Shaping a nanobody against a GNAT family acetyltransferase

The target, a GNAT family acetyltransferase from Pseudomonadota: MRVADHCLAVADLWVMSDDDDHAVAFMGLTDNSIDSLFVSPAHAGKGIGRQLVEHARSLAGPLMVDVNEQNLPAVGFYGRLGFRVTGQSERDNDGRPHPLLHMAMV

The starting nanobody: EVKLVESGGGLVQPGGSLRLSCAASGSISRFYLMGWYRQTPGKQRDLVADILIVGKISYGDSVKGRFTISRDNTKNTVYLQMNSLKPEDTAVYYCYGYLKGGLEYWGQGTQVTVSS

Structure prediction before any mutation:
Amino acid sequence: MRVADHCLAVADLWVMSDDDDHAVAFMGLTDNSIDSLFVSPAHAGKGIGRQLVEHARSLAGPLMVDVNEQNLPAVGFYGRLGFRVTGQSERDNDGRPHPLLHMAMV
Amino acid sequence: EVKLVESGGGLVQPGGSLRLSCAASGSISRFYLMGWYRQTPGKQRDLVADILIVGKISYGDSVKGRFTISRDNTKNTVYLQMNSLKPEDTAVYYCYGYLKGGLEYWGQGTQVTVSS
């Protein structure tokens, strides 16, 4: 598995690829804030999300992420990686009544 | 508001070809990932193909070698060229988009029927 950083106009896109250069996961990162984390369904449960986050931490320092508070699996995932809740917003980025937890590595 | 609008589905004979198109409307936001899933009655949606904004591509095993995905980032449009179609390819095909910020969008679906 290899990770490459692709600099886009609005974010860095970190792509993990297999030996055949097929993307298995990606993470959008703006400075130290994770804007998205996607793992291909065919590769779910293999620790790929953790590898991406840990790789980004090693290069960008402590990270931050916003997570829908009802997404308990994601909250648990980031918690296990050393993120802790630092705040909350009552609405998501589109203004919908879906509260977000603000999480950051301590 | 972002919408995904599909076109190109229809009825075709076995061995034939179809080209699906999906265009994003209502926003000029860039998609990190665009792709196609398909669903037959009583089954879950299966990945057919997806393509990252940087051009990396994945295919489902059953379509590899027969289908080709491509993308026009300037138009926020994704295409699926389907060749050597088989009756097993009959399904509703859904466009999928993953936007910056973790936002996911699905099209309404377009029927593809492969039958003599």

The site spans several target strands and their neighboring loops. It offers hydrophobic side chains, including Leu8, Val15, Phe26 and Phe38, alongside acidic ones such as Asp21 and Asp35. Residues are numbered sequentially along each chain, without an antibody scheme. All structures and binding effects here come from computation, not experiment. Each variant is built on and compared with the reference, the best design so far.

We begin in the binder's CDR2, with phenylalanine in place of Leu52 and tyrosine in place of Ile53. Leu52 rests on the target's Val15, Ala23 and Phe26, while Ile53 only grazes Leu8 and Leu13. The predicted effect is strongly negative. No reliable binding pose emerges; the rings may be too bulky, though either could be responsible.

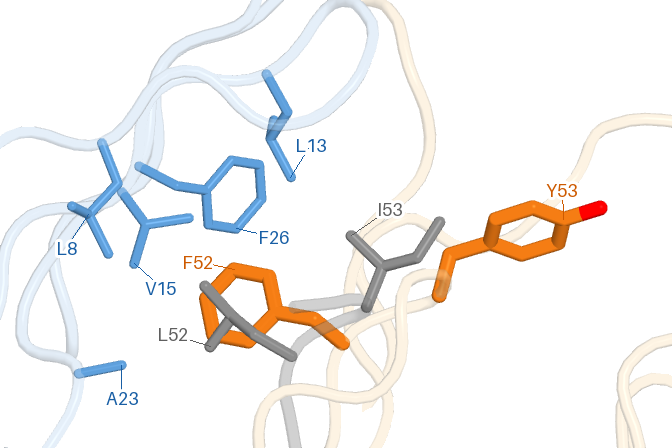
Phenylalanine at 52 and tyrosine at 53 near the target's Leu13, Val15 and Phe26, with old side chains gray, new ones orange and target residues blue. These views use one predicted model apiece and draw its polar contacts as dashes; the text counts only contacts that most of the models share.

Now take leucine in place of the binder's Tyr32 and glycine in place of Tyr98. In CDR1, Tyr32 covers a patch including the target's Leu8, Leu13 and Phe26 and hydrogen-bonds to Asp35. In CDR3, Tyr98 lies against the target's Phe26, Ser36 and Phe38 and bonds to the Leu37 backbone. The result is a large predicted loss. The complex becomes uncertain, plausibly because so much aromatic surface disappears at once.

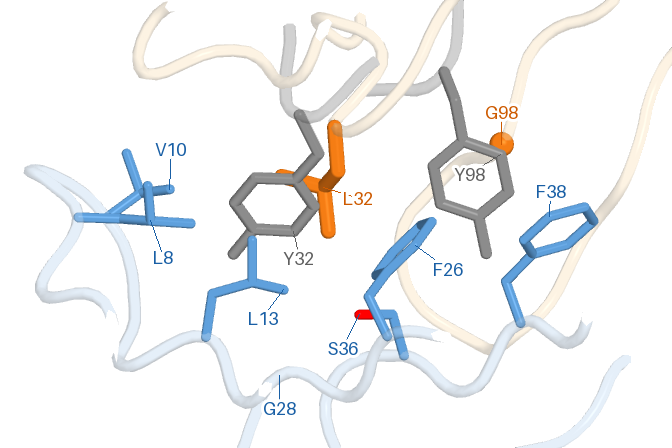
Leucine at 32 and glycine at 98, with the target's Leu8, Phe26 and Phe38.

Next come glycine in place of the binder's Leu52, which meets the target's Val15, Ala23 and Phe26, and leucine in place of Gly102, whose backbone bonds to that of the target's Asp35. By the model, this variant is far less likely to bind. It has no dependable pose, and either a cavity at 52 or crowding at 102 could be the cause.

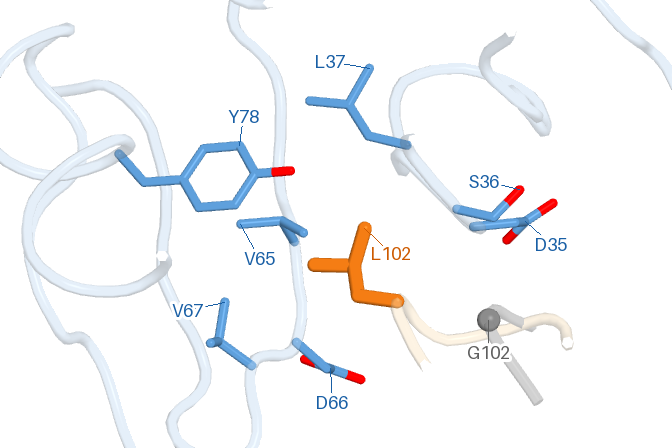
Leucine at 102, with the target's Asp35, Leu37 and Val67.

Consider tyrosine in place of the binder's Gly101, which touches the target only through a backbone hydrogen bond with Asp35. This is expected to help, and the variant becomes the reference. Tyr101 keeps that bond, adds another with the backbone of the target's Asn68, contacts Asp35, Asp66, Asp92, Asn93 and Leu100, and hydrogen-bonds to Asn93. The binder's Gly102 switches from Asp35 to Asn71, and Lys100 forms a salt bridge with Asp35. A ring with a polar tip seems well suited to this largely polar space.

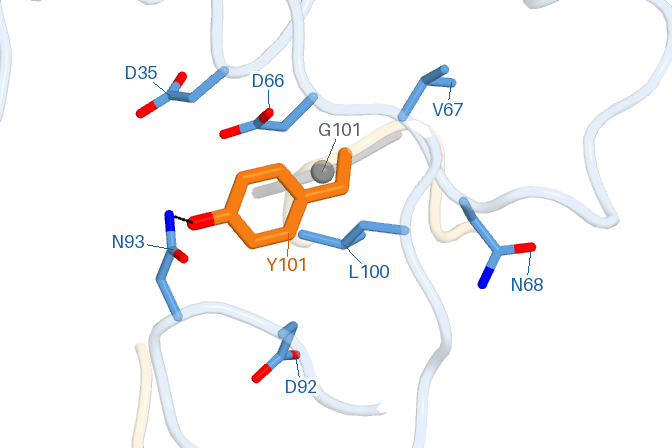
Tyrosine at 101 among the target's Asp35, Asp66, Asn68 and Asn93, with the old binder laid onto the new pose.

Leucine in place of the binder's Tyr32 returns, now with arginine in place of Lys100. Here Tyr32 touches the target's Leu8, Phe26 and Ser36 and bonds to Asp35, the salt-bridge partner of Lys100. We get a predicted gain, and both mutations are carried forward. Leu32 touches only Phe26, while Arg100 keeps the bridge. The shorter contact list doesn't explain the gain, but it shows that this design can do without Tyr32.

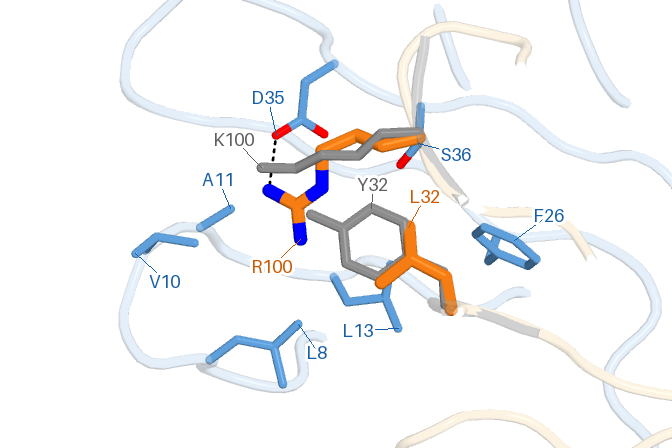
Leucine at 32 and arginine at 100, with the target's Phe26 and Asp35.

What about phenylalanine in place of the binder's Leu33, which sits against the target's Phe26 and Phe38? It is expected to hurt badly. The partners stay the same, so the contacts give no explanation; perhaps a rigid ring fits less comfortably there.

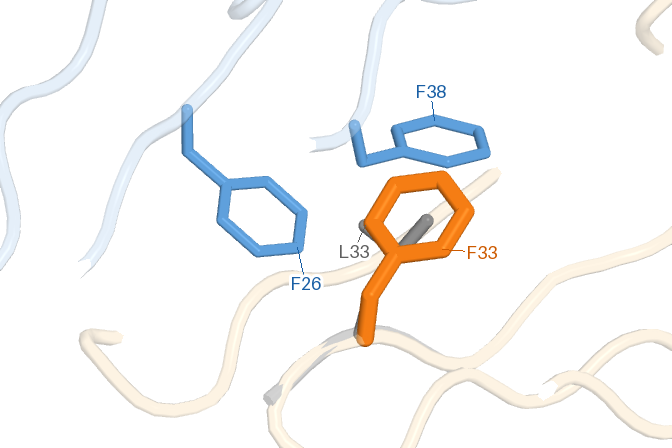
Phenylalanine at 33, with the target's Phe26 and Phe38.

We turn to tyrosine in place of the binder's Val54, which touches the target's His6, and alanine in place of Leu99, which has no steady target contact. The predicted effect is positive, and this pair joins the reference. Tyr54 hydrogen-bonds to His6 and extends over Leu8 and Val15, while Ala99 still makes no lasting contact. The binder's Ser27 also gains a backbone hydrogen bond to the target's His98. The tyrosine's reach is a plausible reason, though the mutations are not tested separately.

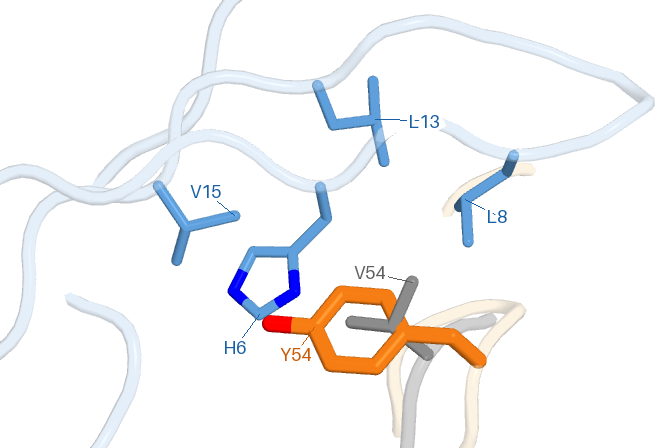
Tyrosine at 54, with the target's His6, Leu8 and Val15.

Valine in place of the binder's Ile57 shortens a residue that just brushes the target's His22. The predicted effect is neutral, and the reference stands. Valine brushes His22 too, so the missing carbon probably does little.

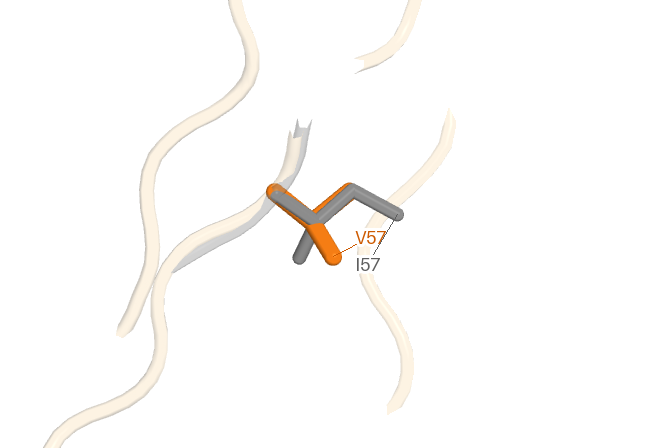
Valine at 57, with no target residue close enough to be drawn.

Phenylalanine in place of the binder's Tyr96 removes the hydroxyl from a ring touching the target's Phe38. Predicted binding is about the same, and we keep tyrosine. The contact survives, suggesting that the ring supplies it.

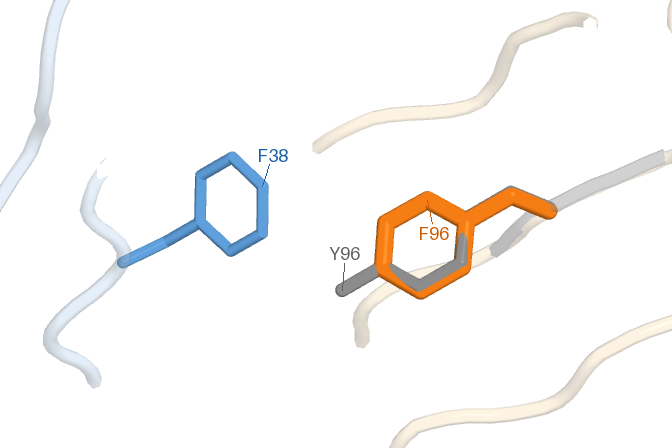
Phenylalanine at 96, with the target's Phe38.

Now put valine in place of the binder's Gly102, whose backbone bonds to the target's Asn71. A large predicted loss follows. The bond remains, and valine even adds contact with the target's Val67. The loop may need glycine's small size or backbone freedom, which would also fit the earlier variant with leucine here.

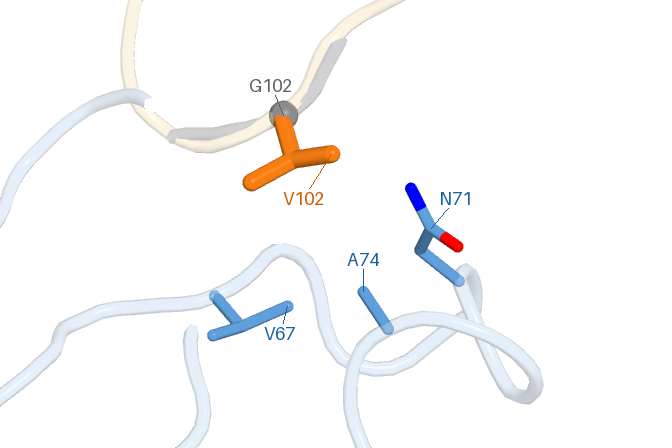
Valine at 102, with the target's Val67, Asn71 and Ala74.

Two reversions come next: lysine in place of the binder's Arg100 and glycine in place of Tyr101. In this reference, Arg100 bridges to the target's Asp35 and Asp94, and Tyr101 lies among Asp66, Val67, Asn93 and their neighbors. The predicted effect is sharply negative. Lys100 touches Asp35 and bonds to the target's Val10 backbone but forms no salt bridge, and Gly101 keeps only its backbone bond with Asp35. Binder contacts with the target's Asn68, Asn71 and His98 also go, suggesting that this pair anchors the surrounding loop.

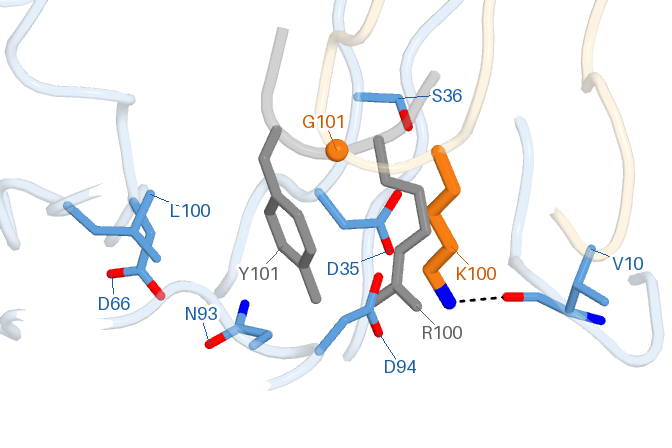
Lysine at 100 and glycine at 101, with the target's Asp35, Asn93 and Asp94.

Take phenylalanine in place of the binder's Tyr54, which bonds to the target's His6, with lysine in place of Tyr105, which skims the target's His98. The model makes this variant less likely to bind. Phe54 keeps the packing and adds the target's Leu13, but cannot make the hydrogen bond. Lys105 has no steady partner, and the binder's Leu103 loses the target's Asn68. The hydroxyl at 54 may matter, but so may the change at 105.

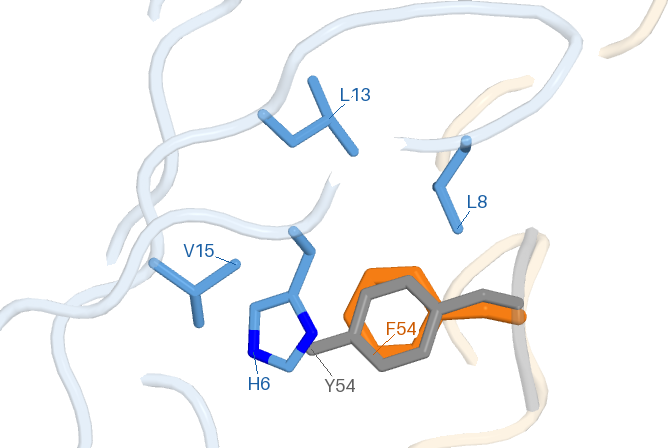
Phenylalanine at 54, with the target's His6, Leu8, Leu13 and Val15.

Then we have threonine in place of the binder's Tyr54, which spans the target's His6, Leu8 and Val15, and alanine in place of Tyr98, which spans Phe26, Ser36 and Phe38. These are expected to hurt a great deal. Thr54 loses Val15 and the bond to His6, while Ala98 scarcely reaches Phe38 and drops the bond to the target's Leu37. Both variants that strip the ring from 98 fare poorly, though neither isolates it.

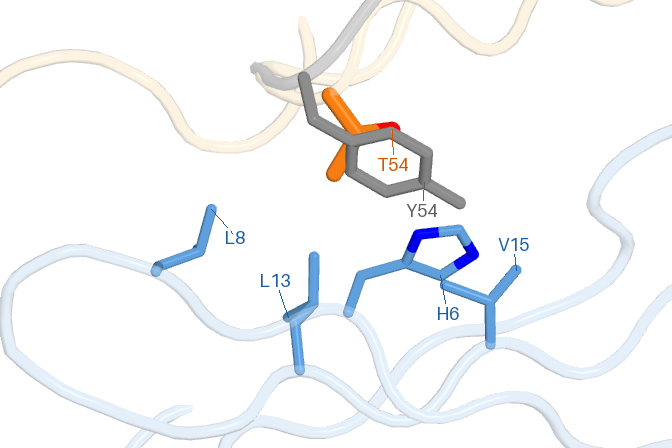
Threonine at 54, with the target's His6, Leu8 and Val15.

Tryptophan in place of the binder's Ile53 enlarges a side chain now resting on the target's Val10. This brings a predicted loss. Trp53 meets the target's Ala11 instead, and neighboring Tyr54 loses all contact with His6. The bulk probably displaces this part of CDR2.

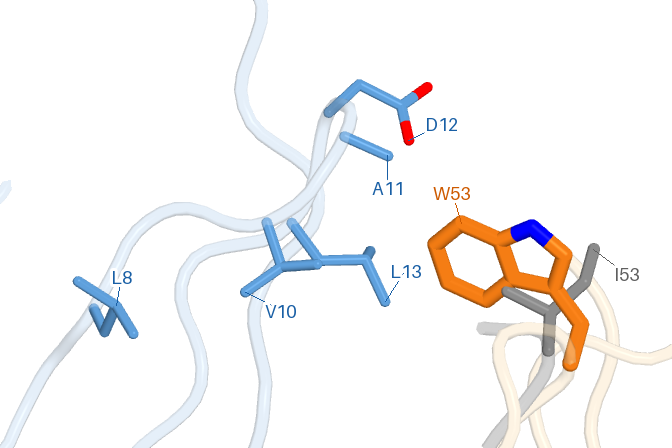
Tryptophan at 53, with the target's Val10, Ala11 and Leu13.

Consider glycine in place of the binder's Leu32, which touches the target's Phe26, and isoleucine in place of Tyr101, which bonds to Asp35, Asn68 and Asn93. By the model, binding is much less likely. No trustworthy pose is found. Isoleucine lacks tyrosine's reach and hydroxyl, but losing the side chain at 32 could also contribute.

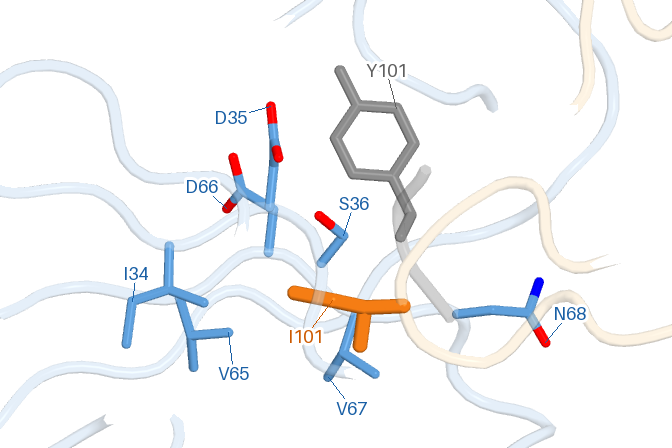
Isoleucine at 101 near the target's Asp35, Asp66 and Asn68, with the variant laid onto the earlier design's pose.

Now try arginine in place of the binder's Lys56 and valine in place of Tyr101. Lys56 lies along the target's Val15, His22 and Ala23 and forms a salt bridge with Asp21, while Tyr101 reaches from Asp35 to Asn93. The predicted loss is large. The pose is again unresolved. Arginine keeps the positive charge, so suspicion falls on the missing tyrosine, without clearing the mutation at 56.

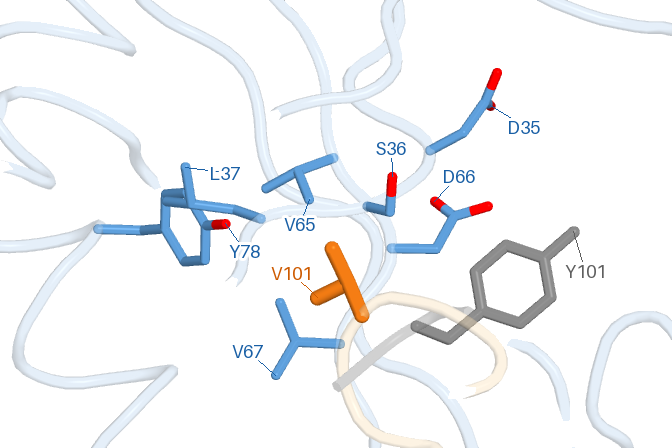
Valine at 101, with the target's Asp35, Asp66 and Val67.

The best design overall is therefore the reference carrying Leu32, Tyr54, Ala99, Arg100 and Tyr101. Its modelled interface is confident, and it is predicted to be far more likely to bind than the start.

Its sequence: EVKLVESGGGLVQPGGSLRLSCAASGSISRFLLMGWYRQTPGKQRDLVADILIYGKISYGDSVKGRFTISRDNTKNTVYLQMNSLKPEDTAVYYCYGYARYGLEYWGQGTQVTVSS

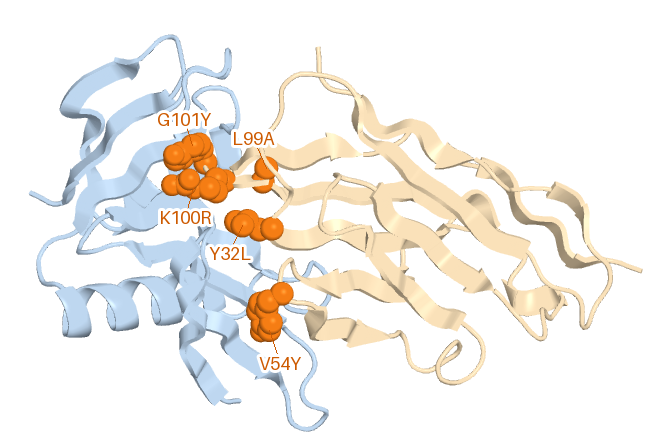
The whole final complex, with the target pale blue, the binder pale orange and side chains that differ from the start as orange spheres.

So what does this target want? The predictions most clearly favor tyrosine at binder position 101, bonding to the target's Asp35, Asn68 and Asn93, with glycine at 102 and leucine at 33. Evidence from paired mutations supports a positive arginine at 100 facing Asp35 and Asp94, tyrosine at 98 over Phe26 and Phe38, and tyrosine at 54 reaching His6. The favored design also sets Leu32 and Leu52 against the target's Phe26, and Lys56 against Asp21. Binder positions 57 and 96 tolerate the conservative changes tried. The predictions argue against extra bulk at 33, 53 and 102, and against small side chains at 98 and 101.